# Side-chain changes in a nanobody against the mercuric resistance operon regulatory protein

The target was the bacterial mercuric resistance operon regulatory protein: MRTSELAGQAGVNTETLRYYERRGLLTQPPRTPGGYRDYPPSTVELLRFIKRAQELGFTLDEIEELLHLDNGGPDACDAARALAEHRRADLEARIRDLQRMHDSLADLVATCDLPRADRNCALLEAIDHRPEATR

The starting binder was a nanobody (VHH): QVQLAESGGGLVQPGGSLRLSCSASGGIFWLYTMGWYRQAPGKQRELVASIGGGSDGETNYADSVKGRFTISRDNVEKRVYLEMNNLKPEDTAVYYCNAELANRDYWGQGTQVTVSS

Here is the predicted structure of the unmutated complex.
Amino acid sequence: MRTSELAGQAGVNTETLRYYERRGLLTQPPRTPGGYRDYPPSTVELLRFIKRAQELGFTLDEIEELLHLDNGGPDACDAARALAEHRRADLEARIRDLQRMHDSLADLVATCDLPRADRNCALLEAIDHRPEATR
Amino acid sequence: QVQLAESGGGLVQPGGSLRLSCSASGGIFWLYTMGWYRQAPGKQRELVASIGGGSDGETNYADSVKGRFTISRDNVEKRVYLEMNNLKPEDTAVYYCNAELANRDYWGQGTQVTVSS
Repeated sequence: MRTSELAGQAGVNTETLRYYERRGLLTQPPRTPGGYRDYPPSTVELLRFIKRAQELGFTLDEIEELLHLDNGGPDACDAARALAEHRRADLEARIRDLQRMHDSLADLVATCDLPRADRNCALLEAIDHRPEATR
Repeated sequence: QVQLAESGGGLVQPGGSLRLSCSASGGIFWLYTMGWYRQAPGKQRELVASIGGGSDGETNYADSVKGRFTISRDNVEKRVYLEMNNLKPEDTAVYYCNAELANRDYWGQGTQVTVSS
């Protein structure tokens, strides 16, 4: 499988694929007689895993650790658990932040439903004069 | 980190059959390229068969075993198998399970296969 075909099937661009290779997240592929990379088809599954893990907020170093983690033995459980607990806590914090953002927008939308909303759009006015509390 | 354990080796007569099994723990099994290698006394370890990750993993066989050996995997049970049919004395070796991902290799302890009258 050539680089562009692999990238397309995995939903990554070719620069990202090359970066993963340089980071050691991919096994060096064999070459064709013409010198082109010939990735095994199974590489698609690995790339999809890496992409999904990055979307969850894992760094590439954490992803490498996950790929080789010994989660079948009791002695390896502490490192795996610590990594997973750290990511879970980060996700909980992000969920709370997203909920606060959602609630703030709901409040602004509600102000547009007041009897005077059509005179001055409270949503647009609040965006224009938004407090700097989020810095 | 990945741990592999082979089973199913033994003594068999020429023309006989054996099924090797390898259990894996650790890592994300379905992403690994799994393989069987063998090493006879005084010889280099050689690839016998490999199977890629995912549901449609690619298979490769050494020329000396094509048509006689079949590699397969069970991603749910985290096992890889080698069905060996029409065994010959030259198949006598220690057979090793291998798992490879991102330029890292993991090996089992090996299981002896002896083909003799």

The target site combined helical residues, including hydrophobic L46, F49 and L67, acidic E45 and E64, and polar S42 and H68, with loops spanning G24 to Q28 and L69 to N71. Residues are numbered sequentially along each chain, without an antibody scheme.

All structures and outcomes were computed, not measured, with each effect judged by comparing how predicted interfaces scored. Each variant was made from the best design so far, called the parent.

1. The first variant combined L31D in CDR1 with G52Y, G53W and G54R in CDR2. The starting nanobody had no reliable placement on the target, so the old residues had no assignable contacts. The variant scored below the parent. It too lacked a dependable pose, leaving the decline unexplained.

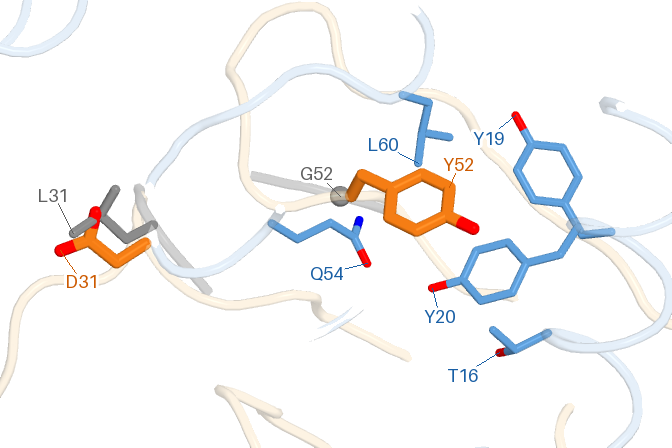
L31D and G52Y near target Y19, Y20 and Q54, with the old binder overlaid on the new pose, old side chains gray, new ones orange and target residues blue. Only one of the repeated predictions is pictured each time, with dashes for its possible hydrogen bonds; the discussion ignores those that don't recur across predictions.

2. G26L replaced a CDR1 glycine, likewise without defined contacts. This variant was predicted to bind far better and became the parent. The nanobody now had a credible pose, although its new leucine only grazed target L69 and N71. So little contact hardly explains the gain; replacing a flexible glycine may have helped organize the loop.

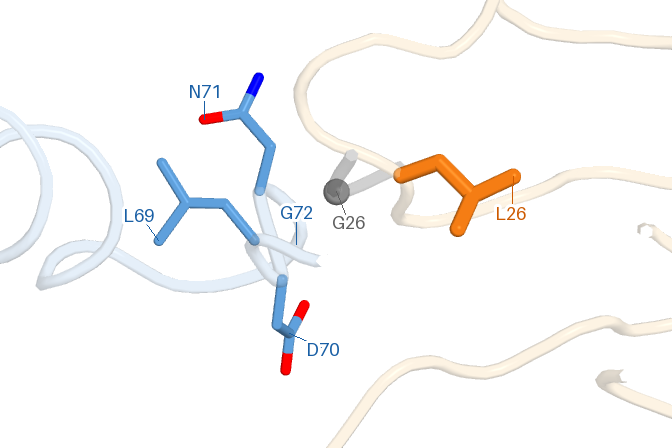
G26L beside target L69, D70 and N71.

3. In CDR3, L101Y replaced a leucine that rested against target L46 and L67. The change was predicted to impair binding severely, and the pose became uncertain. A larger, hydroxyl-tipped ring probably fitted this hydrophobic patch poorly.

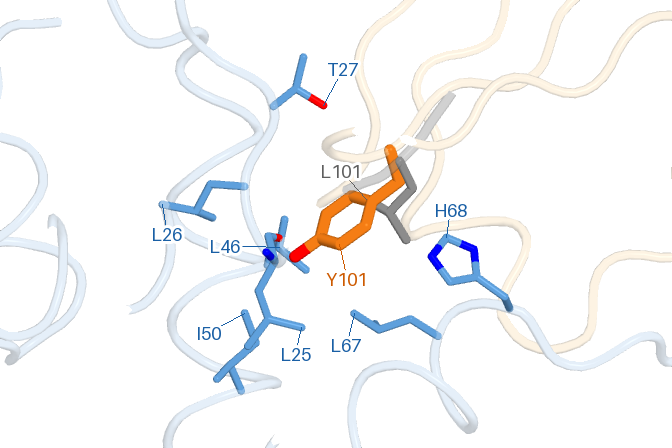
L101Y overlaid on the parent's pose, near target L46, L67 and H68.

4. L26W, G53Y, A102N and R104H came together. Binder L26 had brushed target L69 and N71, and G53 target S42. A102 had touched target L25 and hydrogen-bonded through its backbone to target T27, while R104 had formed a salt bridge with target E64 and leaned on H68. The variant scored far below the parent and could not be placed reliably. Added bulk or loss of the arginine's charge could have been responsible.

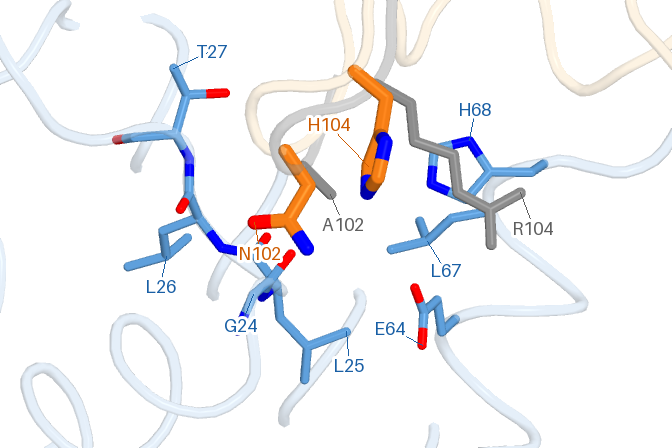
A102N and R104H on the parent's pose, with target L25, T27, E64 and H68.

5. G52V changed a glycine that skimmed target S42, and A102S the alanine against target L25 and T27. Predicted binding was worse. V52 made no lasting contact, while S102 stayed against target L25 and hydrogen-bonded to its backbone. Elsewhere, binder W30 gained packing on target E45 and N103 a hydrogen bond to target T27, but E100 lost its packing on T27 and Y106 its bond to target H68. The rearrangement may have cost more than it returned.

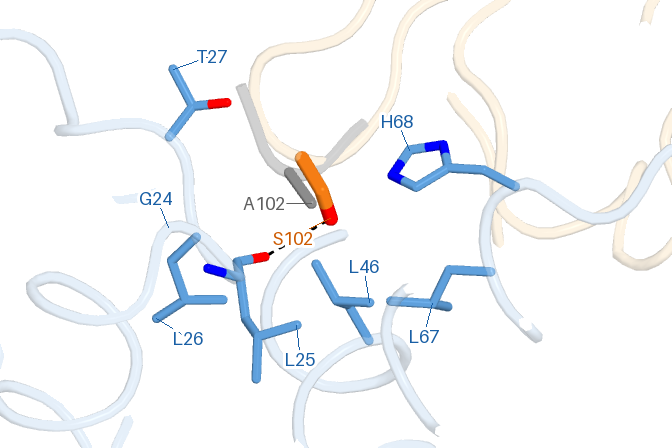
A102S among target G24, L25, L26 and T27.

6. The reversion L26G was combined with I28V, E100D and A102S. In the parent, L26 lay lightly against target L69 and N71, I28 packed against target F49 and L67, E100 touched and hydrogen-bonded to target T27, and A102 met target L25 and T27. The set scored far below the parent, with no trustworthy pose. Restoring the glycine was a likely contributor, given variant 2.

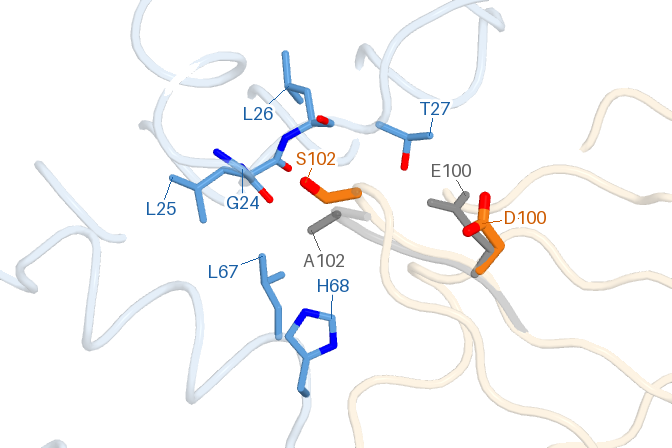
A102S and E100D on the parent's pose, near target L25, T27 and H68.

7. L101T put a small polar residue in place of the leucine contacting target L46 and L67. The variant was predicted to bind much worse and lost its defined placement. Threonine probably offered those leucines too little nonpolar surface, along with a hydroxyl that is costly to bury.

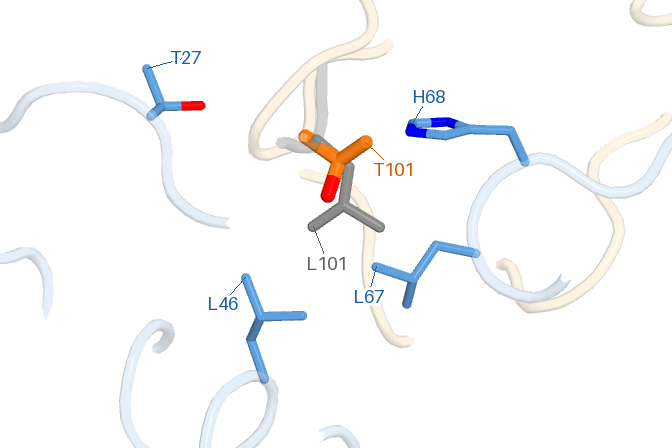
L101T on the parent's pose, beside target L46 and L67.

8. I28V and A102S were tried as a pair, at positions facing target F49 and L67, and target L25 and T27, respectively. They were predicted to improve binding, and both were carried forward. V28 kept both hydrophobic partners, while S102 kept alanine's contacts and added a hydrogen bond to the backbone of target L25. That bond may have helped, though neither change was isolated. The comparison also implicated L26G, E100D or both in variant 6's decline.

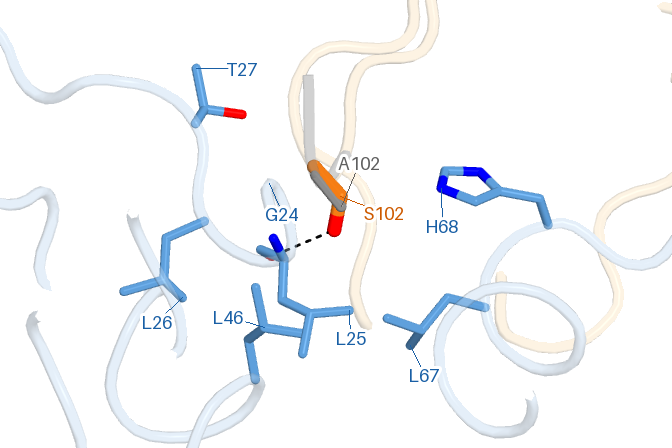
A102S with target L25, T27 and L46.

9. L26T and L31V replaced two CDR1 leucines, the first grazing target L69 and N71, the second nestled against target E45, L46 and F49. The score fell far below the parent's, and no convincing pose remained. Shorter, beta-branched side chains may have altered the loop or left the hydrophobic patch less covered.

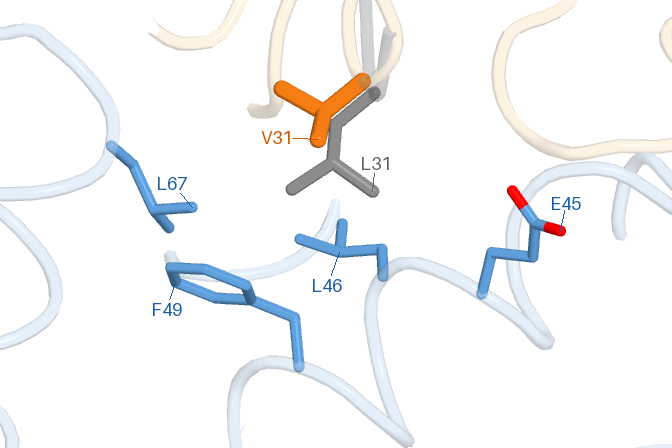
L31V on the parent's pose, facing target E45, L46 and F49.

10. G54Y and L101W introduced aromatic rings where glycine had brushed target E45 and leucine had met target L46 and L67. Predicted binding worsened greatly, and the placement became unreliable. Crowding at position 101 would agree with the tyrosine result, although G54Y could also have contributed.

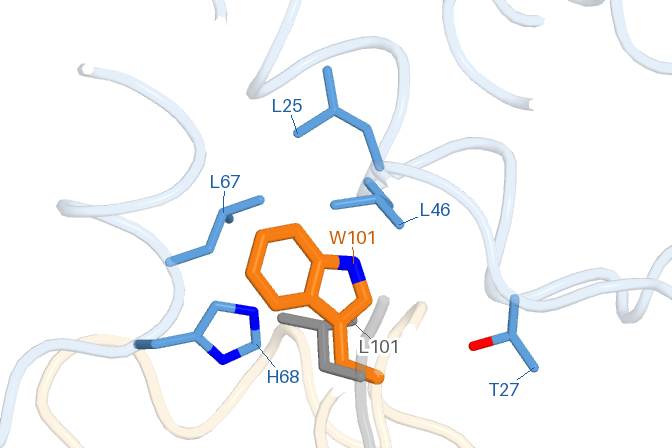
L101W on the parent's pose, near target L46, L67 and H68.

11. This variant carried L31R, L101I, S102Q and N103R. Between them, the two leucines had covered target E45, L46, F49 and L67. S102 and N103 had hydrogen-bonded along the target loop from L25 to Q28. The variant scored far below the parent and had no clear binding orientation. A charge beside the hydrophobic patch and longer side chains against that loop were both plausible causes.

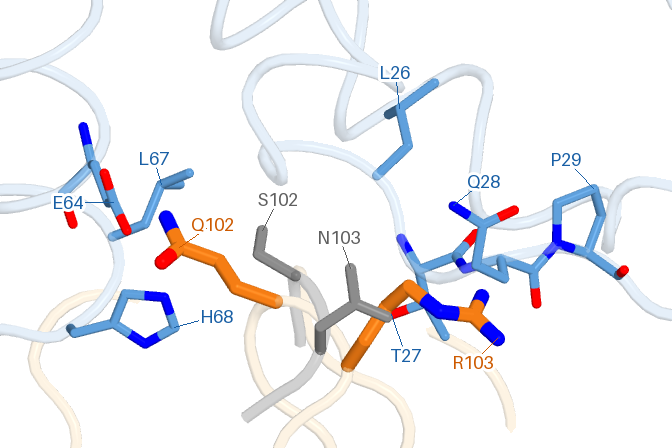
S102Q and N103R on the parent's pose, along target L26, T27 and Q28.

12. S102T added a methyl group to the serine bonded to target L25 and T27. The score was essentially unchanged, so the parent stayed. T102 kept the packing on L25 and the backbone bond to T27, but traded the hydrogen bond to L25 for one to target H68, perhaps an even exchange.

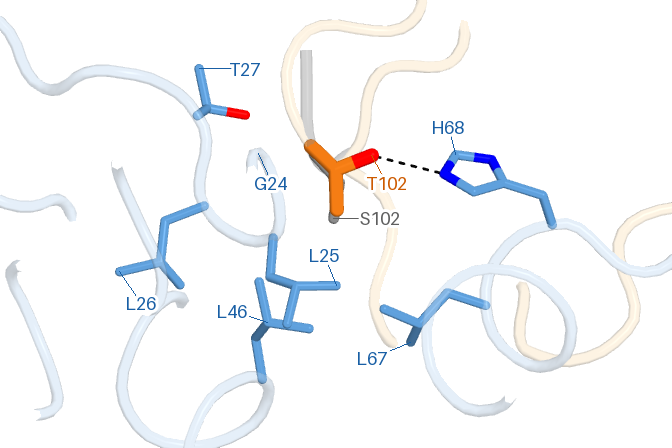
S102T near target L25, T27 and H68.

13. W30R, Y32F, D56K and L101V were combined. W30 and D56 had no persistent target contacts, Y32 hydrogen-bonded to target H68 and the backbone of L67, and L101 sat against target L46 and L67. The variant was predicted to bind better and became the parent. R30 formed a salt bridge with target E45, though close to the like charge of target R52. F32 packed against target L67 and H68, V101 touched target L46 and bonded through its backbone to H68, and K56 found no steady partner. Binder E58 also gained packing on target P40 and hydrogen bonds to S42. The new charge pair and packing may have helped, but no single change could be credited.

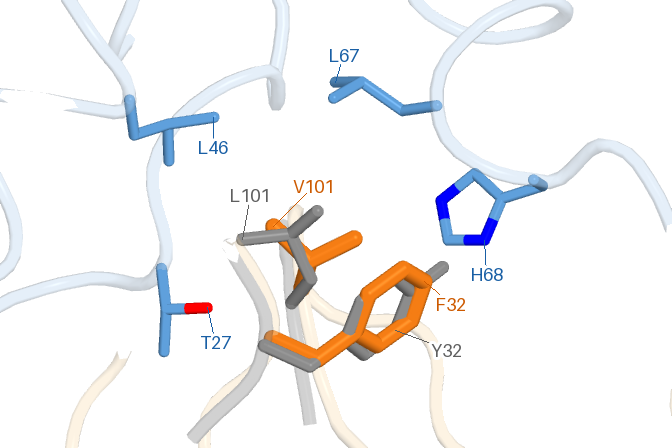
L101V and Y32F with target L46, L67 and H68.

14. G53L enlarged a CDR2 glycine that only just reached target S42. It scored about level with the parent and was not kept. The leucine packed against S42, but binder S55 lost a hydrogen bond to target E45, possibly cancelling any benefit.

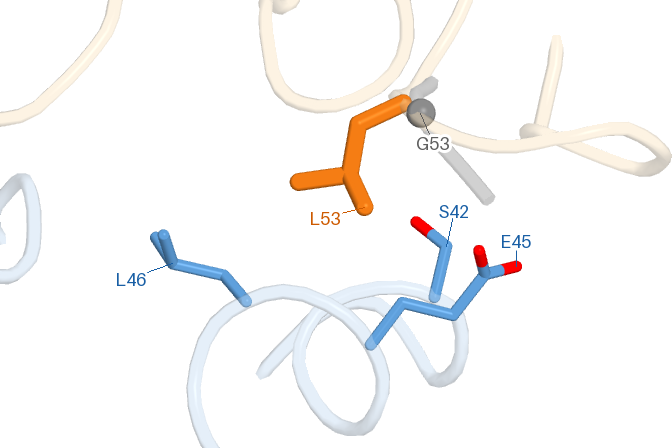
G53L beside target S42, E45 and L46.

15. Next came L26Q, R30K, L31N and R104H. Binder L26 had skimmed target L69 and N71, and L31 had covered target E45, L46 and F49. R30 had paired with target E45, and R104 with target E64 while resting on H68. Together the changes were predicted to impair binding heavily, leaving no reliable pose. Making two leucines polar while altering both salt bridges probably removed several supports at once.

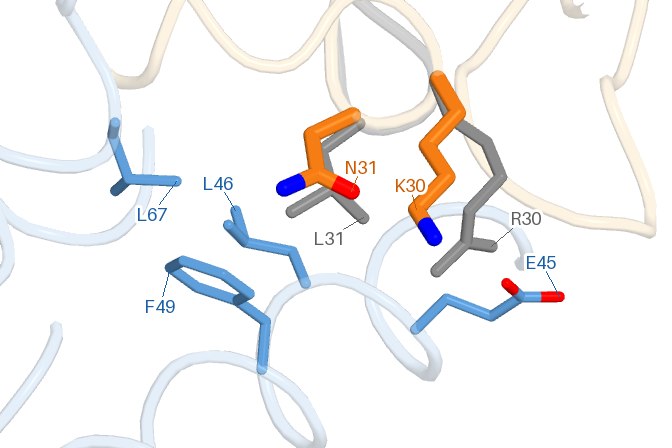
L31N and R30K on the parent's pose, near target E45, L46 and F49.

16. G27V changed a glycine that shared a backbone hydrogen bond with target L69. E58A shortened a glutamate that lay against target P40 and P41 and bonded to S42. The pair scored far below the parent. V27 kept the backbone bond and added packing on target L69 and N71, but A58 had no steady contact. Binder F32 shifted from target H68 to L46, V101 did the reverse, N103 reached target G24, and E100 lost its bond to target T27. Losing E58's contacts, or the wider shift, may have outweighed the added packing.

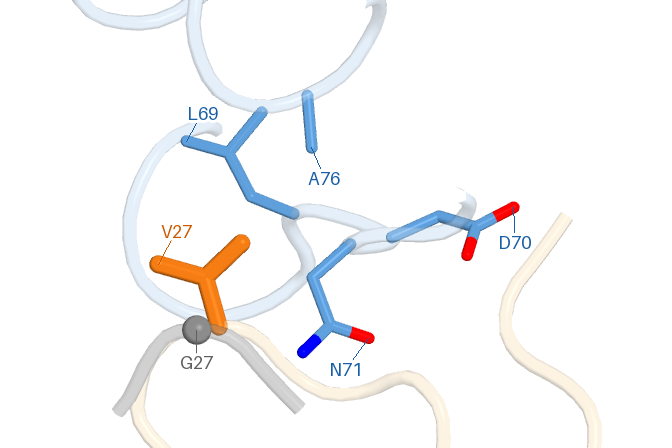
G27V beside target L69, D70 and N71.

17. R30K and G54R altered two neighbours of target E45, the arginine salt-bridged to it and a glycine in slight contact. The variant was predicted to bind far worse, and its pose was uncertain. Lysine may not have reproduced arginine's geometry, or CDR2 may have needed glycine's flexibility.

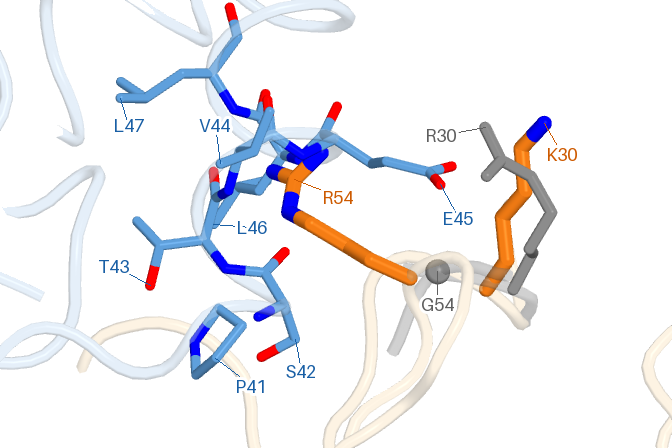
R30K and G54R on the parent's pose, near target S42, E45 and L46.

The best design was variant 13, carrying G26L, I28V, W30R, Y32F, D56K, L101V and A102S. It was predicted to bind far better than the start, with moderate confidence in the modelled interface.

Its sequence was: QVQLAESGGGLVQPGGSLRLSCSASLGVFRLFTMGWYRQAPGKQRELVASIGGGSKGETNYADSVKGRFTISRDNVEKRVYLEMNNLKPEDTAVYYCNAEVSNRDYWGQGTQVTVSS

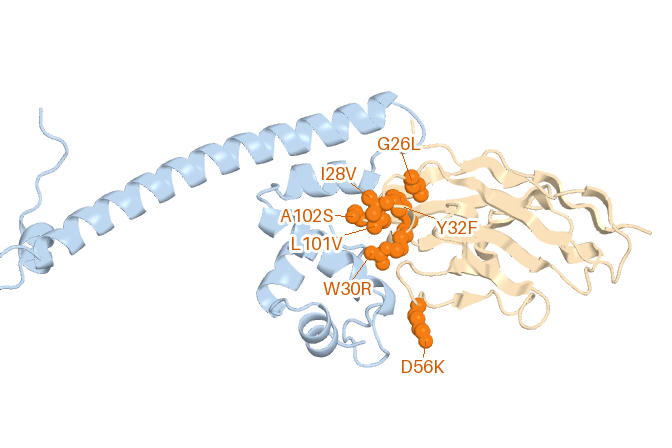
The final complex, with the target pale blue, the binder pale orange and side chains that differ from the start as orange spheres.

Against this target, the predictions favored nonpolar side chains at binder V28, L31, F32 and V101, covering target L46, F49 and L67. Around them, R30 and R104 paired with target E45 and E64, S55 bonded to target E45, and E58 to target S42. E100, a small residue at 102 (serine or threonine) and N103 lined the target loop around T27. Binder Y106 bonded to target H68, while Q1, V2, S25 and the G27 backbone met target L69 to N71. Leucine at binder position 26 gave the one large gain, despite scant contact.

The predictions argued most directly against tyrosine or threonine at position 101. They also disfavored variants that replaced binder L26, L31, G54, E58 or R104, or put lysine at 30, although those changes were only tested alongside others.